The binder covers a surface of strands and adjoining loops on a DUF1496 domain-containing protein from Acinetobacter, where positively charged side chains lie among nonpolar ones.

Target sequence: MMLGLIIFSPMAHAKNETWLAGTRYKGQLTIPMGNQTLLWKCNGSVCRVSGSFTHTLSLEACQALVKRTGPLRFFKNTQGKIWTYNSKELAECNKTAR

Starting antibody Fv: VH: QVQLQESGPGLVKPSETLSLTCTVSGFSVKEYDWHWVRQAPGKGLEWLGVILTEGDTFYNTPFTSRLTISVDTSKNQFSLKLSSVTAADTAVYYCARLDVDDGDHWGQGTLVTVSS VL: EIVLTQSPDFQSVTPKEKVTITCRASQSVMKYLHWYQQKPDQSPKLLIKHASESVSGIPSRFSGSGSGTDFTLTINSLEAEDAATYYCQQDLAFPLTFGQGTKLEIK

The two are predicted to dock like this:
């Protein structure tokens, strides 16, 4: 017997985003985040990742990154959203830094 | 070996734009973050801003409306423009690479005097 | 903005004595605190990185300690050439900030 389900899913739309993080880390980092795996490319000035994300910036992604890189100077996208000095989100993110 | 050299006018009139260039030798200007720091006579060091390898800029709060830092990759240079200057902008201006893990690099400094 | 406050502002010191300079941050900078020396008419020069790490070419009499908000630069057996102004600097967050400086003179 197949139940017909009306699924109400108030989902945030995923959008192509690029996130940049200010750090001196150099190398590549493969970091799991939920159902995604993020490949961060870090050049000694910024780490960057591109993907299809439901958030303009993600605290979870930031926290996972700083455990590998140390604290970030900023966390931003290419669409004008940024966490900087005195941002509650960046301060919370950096609390988990290595 | 990296060398940094500031150049530009040593005298700027009030209300005009202070414009300086830093010429980089030894490495590509595209590969590092580049900073401007100034020091008023007899005073401490004041960070002005940075341009990152990706081209993003960050400026110290008092300067956000007046400061522009840019890169000219064809000349291997980066530049500072500070608009609407007053006597309070009289200082020695340093260009710098502040990557402590690779050693710091500073230009020799250039005095800019703002005076009628 | 993370404010760095140095102490003392000025110190006159006899050669061969031990000197300590402190830097207090308005919030934690972890170990992202660096020390610079600036002699008259010269550019700053990095002495100590990441609170306590040595820098190539810097005499071993210079050492640093601390983390979080409280940091110390120590000069063991001061030499005449150490007369300079010393700055702490944090690079945890933009804007980068310097302490106000500590001027050392030799008696």
């Amino acid at each position: 017997m197949m139940l017909g389900l009306i699924i109400f899913s108030p989902m945030a739309h995923a959008k192509n985003e690029t996130w940049l993080a200010g750090t001196r880390y150099k190398g590549q980092l493969t970091i799991p985040m939920g159902n995604q795996t993020l490949l961060w490319k870090c050049n000694g000035s910024v780490c960057r990742v591109s993907g299809s994300f439901t958030h303009t910036l993600s605290l979870e992604a930031c926290q996972a990154l700083v455990k590998r890189t140390g604290p970030l100077r900023f966390f931003k996208n290419t669409q004008g959203k940024i966490w900087t000095y005195n941002s509650k989100e960046l301060a919370e993110c950096n609390k988990t830094a290595r | 070996q990296v060398q940094l050299q500031e150049s530009g006018p040593g005298l700027v009139k009030p209300s005009e734009t202070l414009s300086l260039t830093c010429t980089v030798s030894g490495f590509s200007v595209k590969e590092y973050d580049w900073h401007w720091v100034r020091q008023a006579p007899g005073k401490g060091l004041e960070w002005l801003g940075v341009i990152l390898t990706e081209g993003d800029t960050f400026y110290n709060t008092p300067f956000t409306s007046r400061l522009t830092i840019s890169v000219d990759t064809s000349k291997n240079q980066f530049s500072l423009k500070l608009s609407s200057v007053t006597a309070a902008d009289t200082a020695v201006y340093y260009c710098a690479r502040l990557d402590v893990d690779d050693g710091d690099h500073w230009g020799q400094g250039t005095l800019v005097t703002v005076s009628s | 903005e993370i404010v760095l406050t140095q102490s003392p502002d000025f110190q006159s010191v006899t050669p061969k004595e031990k000197v300590t300079i402190t830097c207090r941050a308005s919030q934690s900078v972890m170990k992202y605190l660096h020390w610079y020396q600036q002699k008259p008419d010269q550019s700053p020069k990095l002495l100590i990185k990441h609170a306590s790490e040595s820098v190539s070419g810097i005499p071993s009499r210079f050492s640093g300690s601390g983390s979080g908000t409280d940091f110390t630069l120590t000069i063991n057996s001061l030499e005449a050439e150490d007369a300079a102004t010393y700055y702490c600097q944090q690079d945890l967050a933009f804007p980068l900030t310097f302490g106000q400086g500590t001027k050392l003179e030799i008696k």

All structures and binding effects here come from computation rather than measurement. HC and LC mark the binder's heavy and light chain residues; unmarked residues belong to the target. Numbering is sequential along each chain. Each mutant is made from the reference, the best design so far, and its edit is kept only if it improves on that design.

## Mutant 1

Does the HC F58S mutant hold the target more tightly?

Result: Seemingly not; its predicted grip loosens greatly. HC Phe58, in CDR-H2, rests against Phe74 and Ile82. The mutant cannot be placed reliably, perhaps because small, polar serine leaves that nonpolar patch uncovered.

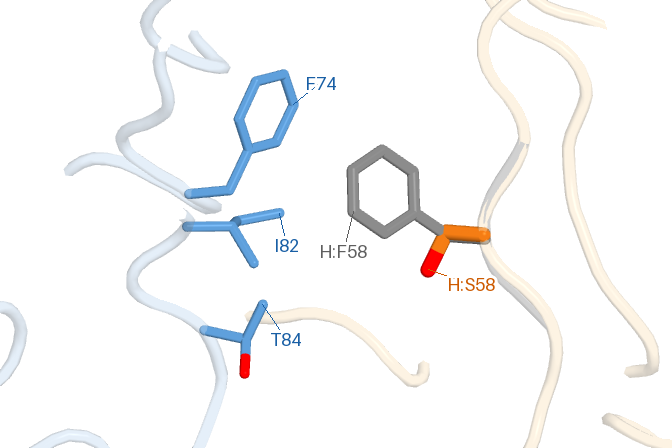
HC F58S near Phe74 and Ile82, with the old side chain gray, the new one orange and target residues blue. The close-ups each come from a single predicted structure, whose polar contacts are dashed; some don't hold up in repeat predictions, and the text doesn't count them.

## Mutant 2

Does HC T53S impair binding?

Result: Yes, predicted binding is severely impaired. HC Thr53, in CDR-H2, hydrogen-bonds to Asn43. Serine keeps a hydroxyl, yet its placement is uncertain, so threonine's methyl group may help orient the bond.

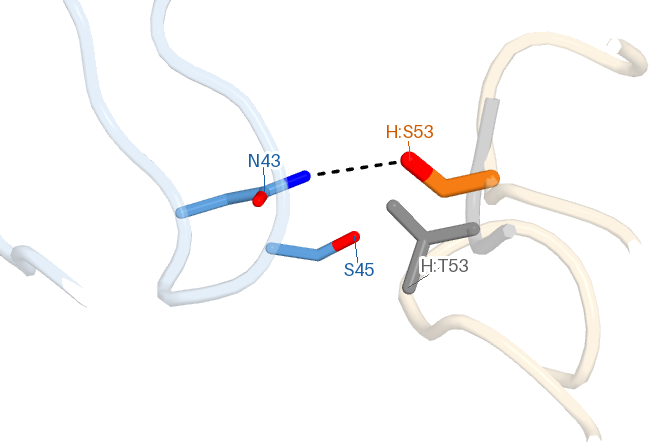
HC T53S beside Asn43 and Ser45.

## Mutant 3

Would LC Y32F bind any differently from the reference?

Result: Yes, much more weakly, as modelled. LC Tyr32, in CDR-L1, lies against Pro71. Phenylalanine lacks only the hydroxyl, but no dependable complex emerges. The ring contact alone does not explain this.

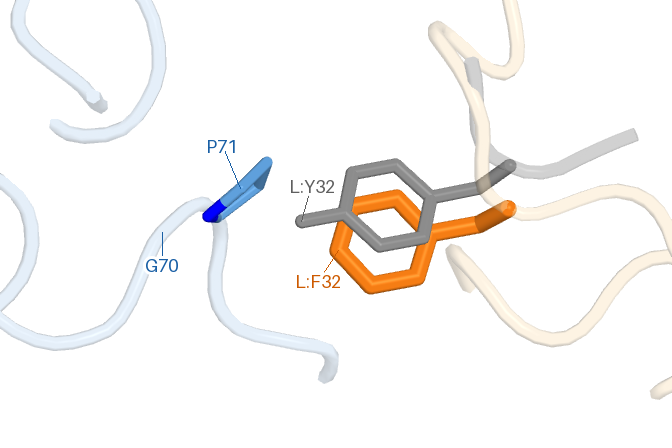
LC Y32F beside Gly70 and Pro71.

## Mutant 4

Is LC F94D expected to enhance or reduce affinity?

Result: It is expected to reduce it sharply. LC Phe94, in CDR-L3, contacts Arg73 and Phe74. Aspartate could in principle pair with arginine, but the binding mode becomes unclear, suggesting that the ring's packing matters more.

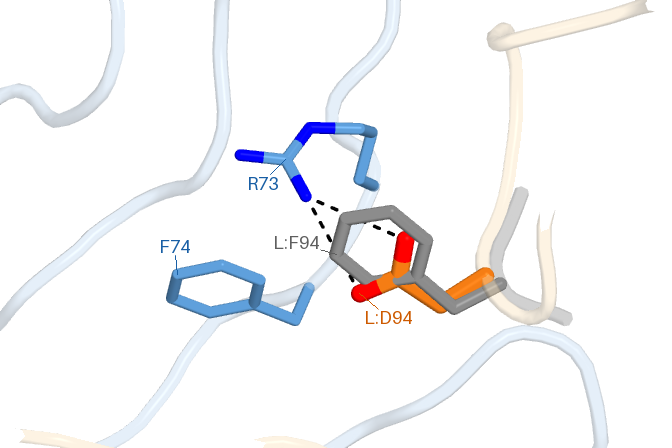
LC F94D beside Arg73 and Phe74.

## Mutant 5

Does LC D91Y tighten the binder's hold?

Result: Seemingly not; the computed hold is far looser. LC Asp91, in CDR-L3, forms salt bridges with Arg24 and Arg73, plus a backbone hydrogen bond to Arg73. Tyrosine's contacts are uncertain, but losing the negative charge is a likely cause.

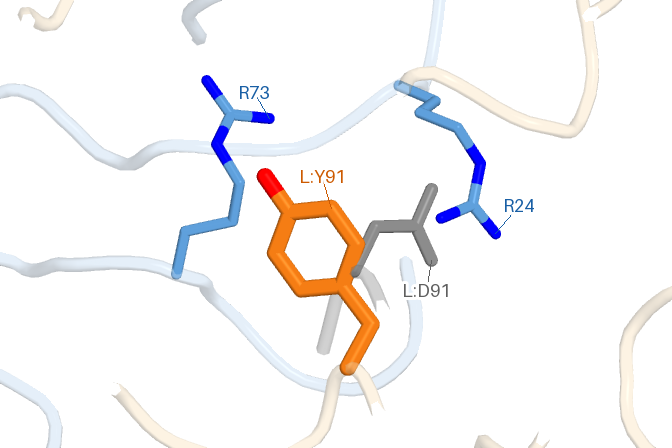
LC D91Y with Arg24 and Arg73.

## Mutant 6

Does HC F58I impair binding?

Result: Yes, modelled binding suffers badly, and no trustworthy arrangement is found. Isoleucine is nonpolar, but its branched shape probably cannot replace a flat ring against Phe74 and Ile82.

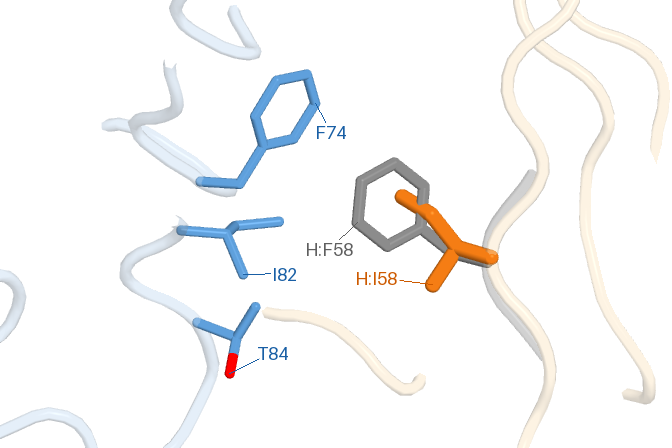
HC F58I near Phe74, Ile82 and Thr84.

## Mutant 7

Would LC M30L change how strongly the binder binds?

Result: Yes, it is predicted to bind more weakly. LC Met30, in CDR-L1, touches Pro71. Shorter, branched leucine may reach it less easily, though the mutant's geometry is too uncertain to tell.

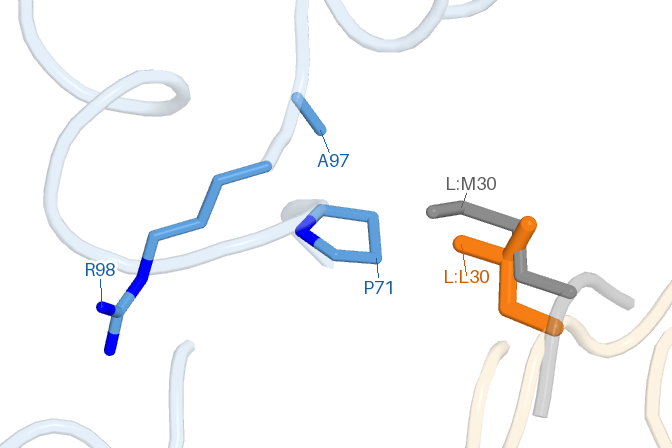
LC M30L near Pro71, Ala97 and Arg98.

## Mutant 8

Is HC F58Y expected to raise or lower affinity?

Result: It is expected to lower it greatly. Tyrosine preserves the ring that meets Phe74 and Ile82, yet the complex becomes doubtful. The added hydroxyl may crowd the site or be buried without a partner.

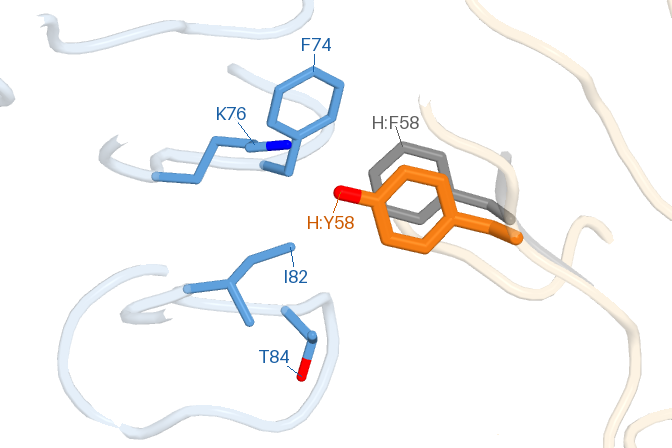
HC F58Y among Phe74, Lys76, Ile82 and Thr84.

## Mutant 9

Does the LC D91W mutant grip more tightly?

Result: Seemingly not; its modelled grip is far weaker, with no reliable placement. Like tyrosine, tryptophan is bulky and neutral, and presumably a poor substitute for the salt bridges to Arg24 and Arg73.

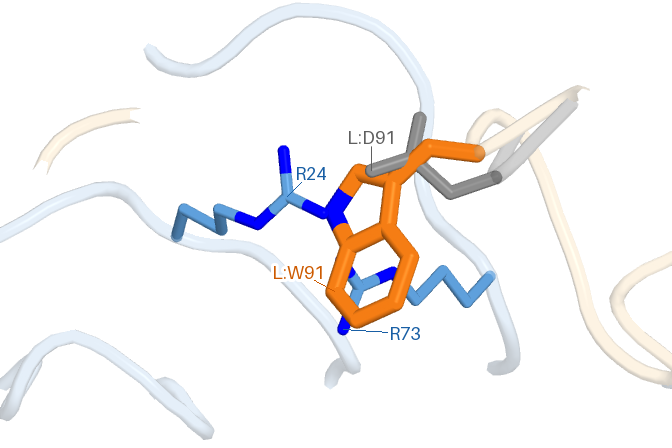
LC D91W with Arg24 and Arg73.

## Mutant 10

Does HC D33N harm binding?

Result: Yes, predicted binding falls steeply. HC Asp33, in CDR-H1, hydrogen-bonds to Ser45. Asparagine is similar in size and can also hydrogen-bond, but its contacts are unresolved. The charge itself may matter on this basic surface.

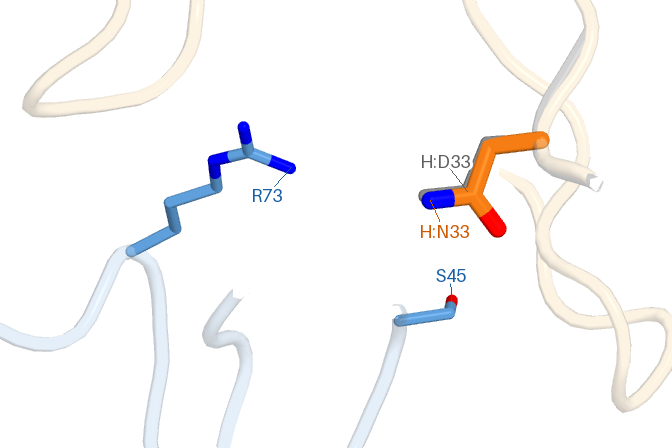
HC D33N near Ser45 and Arg73.

## Mutant 11

Would LC M30W bind any differently from the reference?

Result: Yes, much more strongly, as modelled. Where methionine meets only Pro71, tryptophan spreads across Thr69, Gly70, Pro71 and Arg98. Elsewhere, LC Phe94 gains contact with Tyr85, while LC Asp91 loses its salt bridge to Arg73. The broad indole ring probably covers surface that neither methionine nor leucine can span. This mutant becomes the reference.

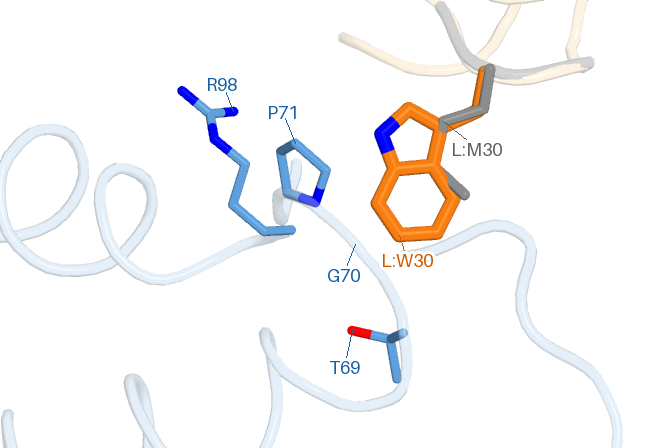
LC M30W with Thr69, Gly70, Pro71 and Arg98.

## Mutant 12

Is HC F58Q expected to enhance or reduce affinity?

Result: A large reduction is expected, and the binder's position becomes uncertain. Flexible, polar glutamine seems ill suited to replacing the ring against Phe74 and Ile82.

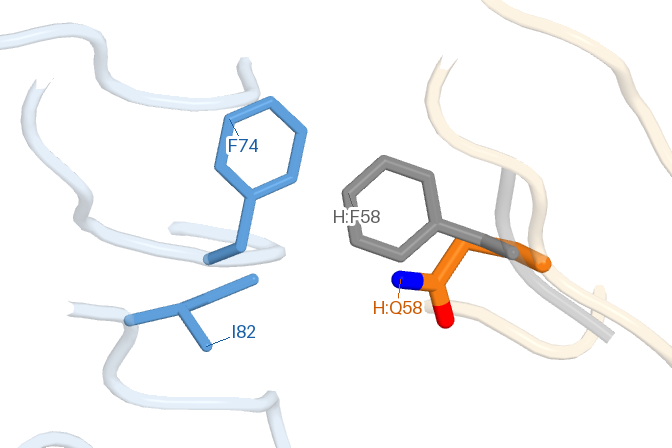
HC F58Q beside Phe74 and Ile82.

## Mutant 13

With LC Trp30 present, does LC Y32F tighten the hold?

Result: Seemingly not; the predicted hold loosens. In this reference LC Tyr32 leans on Arg24, whereas phenylalanine meets Pro71. Among other changes, LC Asp91 regains its Arg73 salt bridge, but LC Trp30 loses Gly70, and LC Phe94 and LC Pro95 lose Tyr85. The hydroxyl appears useful in both backgrounds, for reasons the contacts leave unclear.

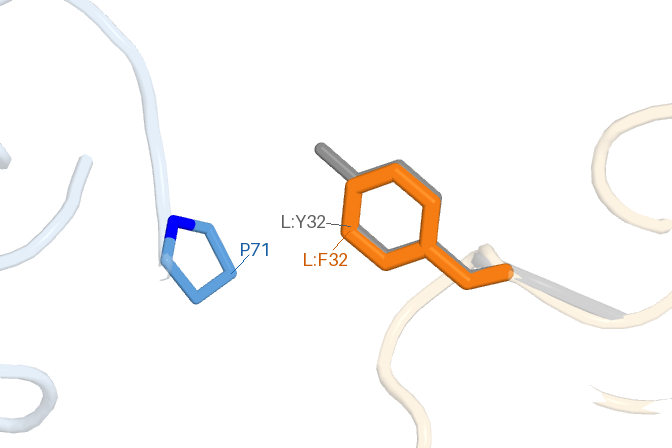
LC Y32F beside Pro71.

## Mutant 14

Does LC F94L impair binding?

Result: Yes, computed binding is heavily impaired. LC Phe94 here lies against Arg73 and Tyr85, while leucine yields no convincing complex. Together with the aspartate mutant, this suggests a need for the aromatic ring.

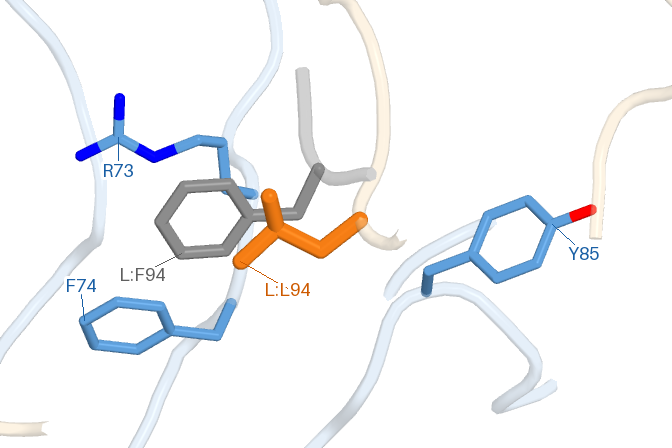
LC F94L near Arg73, Phe74 and Tyr85.

## Mutant 15

Would LC L92Y change how strongly the binder binds?

Result: Yes, it is predicted to bind more strongly. LC Leu92, in CDR-L3, touches Pro71 and makes a backbone hydrogen bond to Arg73; tyrosine keeps only the Pro71 contact. HC Thr53 gains a hydrogen bond to Asn43 and contact with Ser45, and HC Leu98 gains a backbone hydrogen bond to Arg24. LC Trp30 loses Gly70, and LC Phe94 loses Tyr85. The benefit may come from setting a ring against proline, or from these wider adjustments. This mutant becomes the reference.

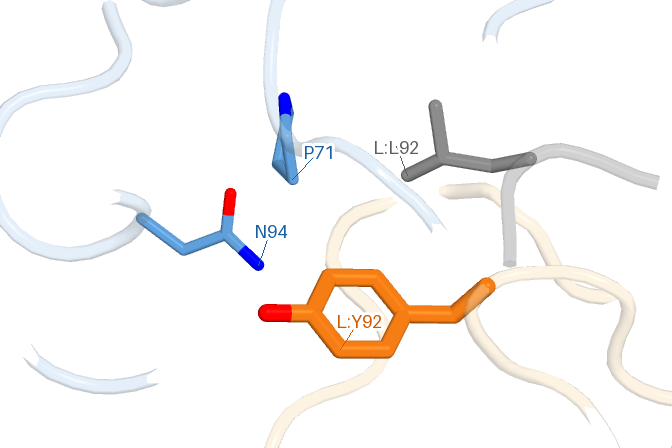
LC L92Y near Pro71 and Asn94.

## Mutant 16

Is LC Y32R expected to raise or lower affinity?

Result: It is expected to lower it sharply. LC Tyr32 again rests on Pro71 in the reference. Arginine cannot be placed with confidence, but it removes the ring and may be repelled by Arg24 and Arg73.

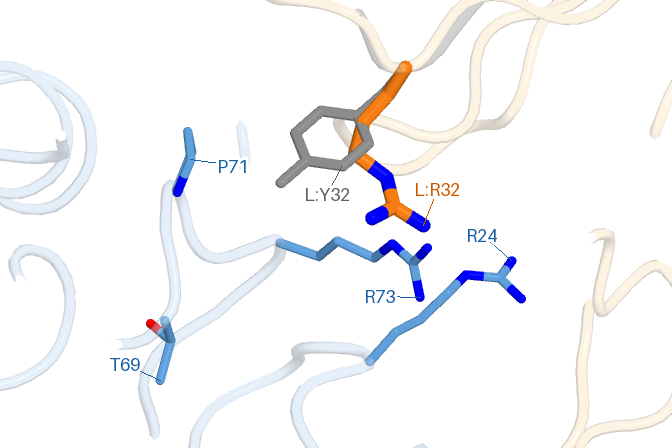
LC Y32R among Arg24, Thr69, Pro71 and Arg73.

## Mutant 17

Does the HC L52D mutant hold on more tightly?

Result: Seemingly not; its predicted grip loosens greatly. HC Leu52, in CDR-H2, sits against Phe74, whereas aspartate forms a salt bridge with Lys76. The binder shifts: HC Asp101 pairs with Arg24, but HC Thr53 loses Asn43 and Ser45, and HC Glu54 loses Val46. The new charge pairs apparently cannot repay the lost contacts.

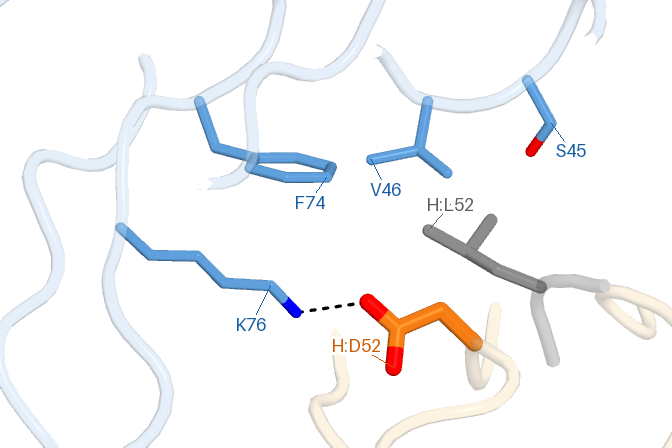
HC L52D among Ser45, Val46, Phe74 and Lys76.

## Mutant 18

Does LC Y92F harm binding?

Result: Yes, modelled binding is far weaker. Both rings touch Pro71, and only the contact between HC Thr53 and Ser45 disappears. That hardly explains so large a drop, but the result suggests that tyrosine's advantage depends on its hydroxyl.

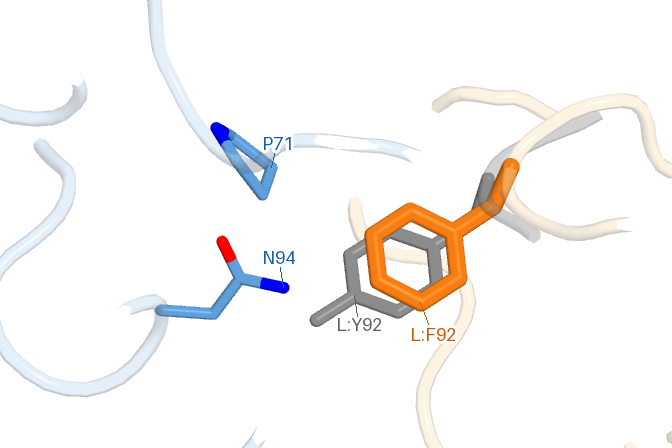
LC Y92F near Pro71 and Asn94.

## The overall best design

The best design carries LC M30W/L92Y and is predicted, with a confidently modelled interface, to bind far better than the start.

Its sequence: VH: QVQLQESGPGLVKPSETLSLTCTVSGFSVKEYDWHWVRQAPGKGLEWLGVILTEGDTFYNTPFTSRLTISVDTSKNQFSLKLSSVTAADTAVYYCARLDVDDGDHWGQGTLVTVSS VL: EIVLTQSPDFQSVTPKEKVTITCRASQSVWKYLHWYQQKPDQSPKLLIKHASESVSGIPSRFSGSGSGTDFTLTINSLEAEDAATYYCQQDYAFPLTFGQGTKLEIK

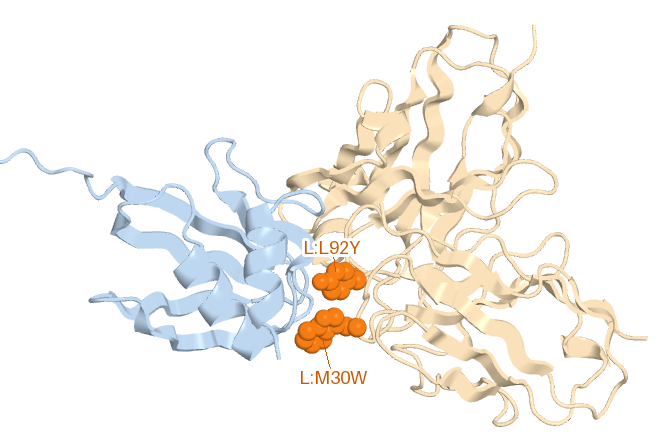
The whole final complex, with the target pale blue, the binder pale orange and the LC M30W/L92Y side chains as orange spheres.

## What this target wants

The predictions favor aromatic side chains around Pro71: tryptophan at LC 30 and tyrosines at LC 32 and LC 92. Around Phe74, they favor phenylalanine at HC 58 and LC 94, and leucine at HC 52.

They also favor aspartate at LC 91, facing Arg24 and Arg73, with HC Asp33 and HC Thr53 hydrogen-bonding to Ser45 and Asn43. HC Glu54, HC Asp56, HC Asp99 and HC Asp102 pair with Arg48, Lys76, Arg24 and Lys26 respectively, though no mutant tests them.

The predictions argue against neutralizing the tested aspartates, putting arginine at LC 32, or placing polar side chains against Phe74. Even conservative swaps deserve caution, since adding a hydroxyl at HC 58, removing one at LC 32 or LC 92, or dropping the methyl at HC 53 each weakens predicted binding.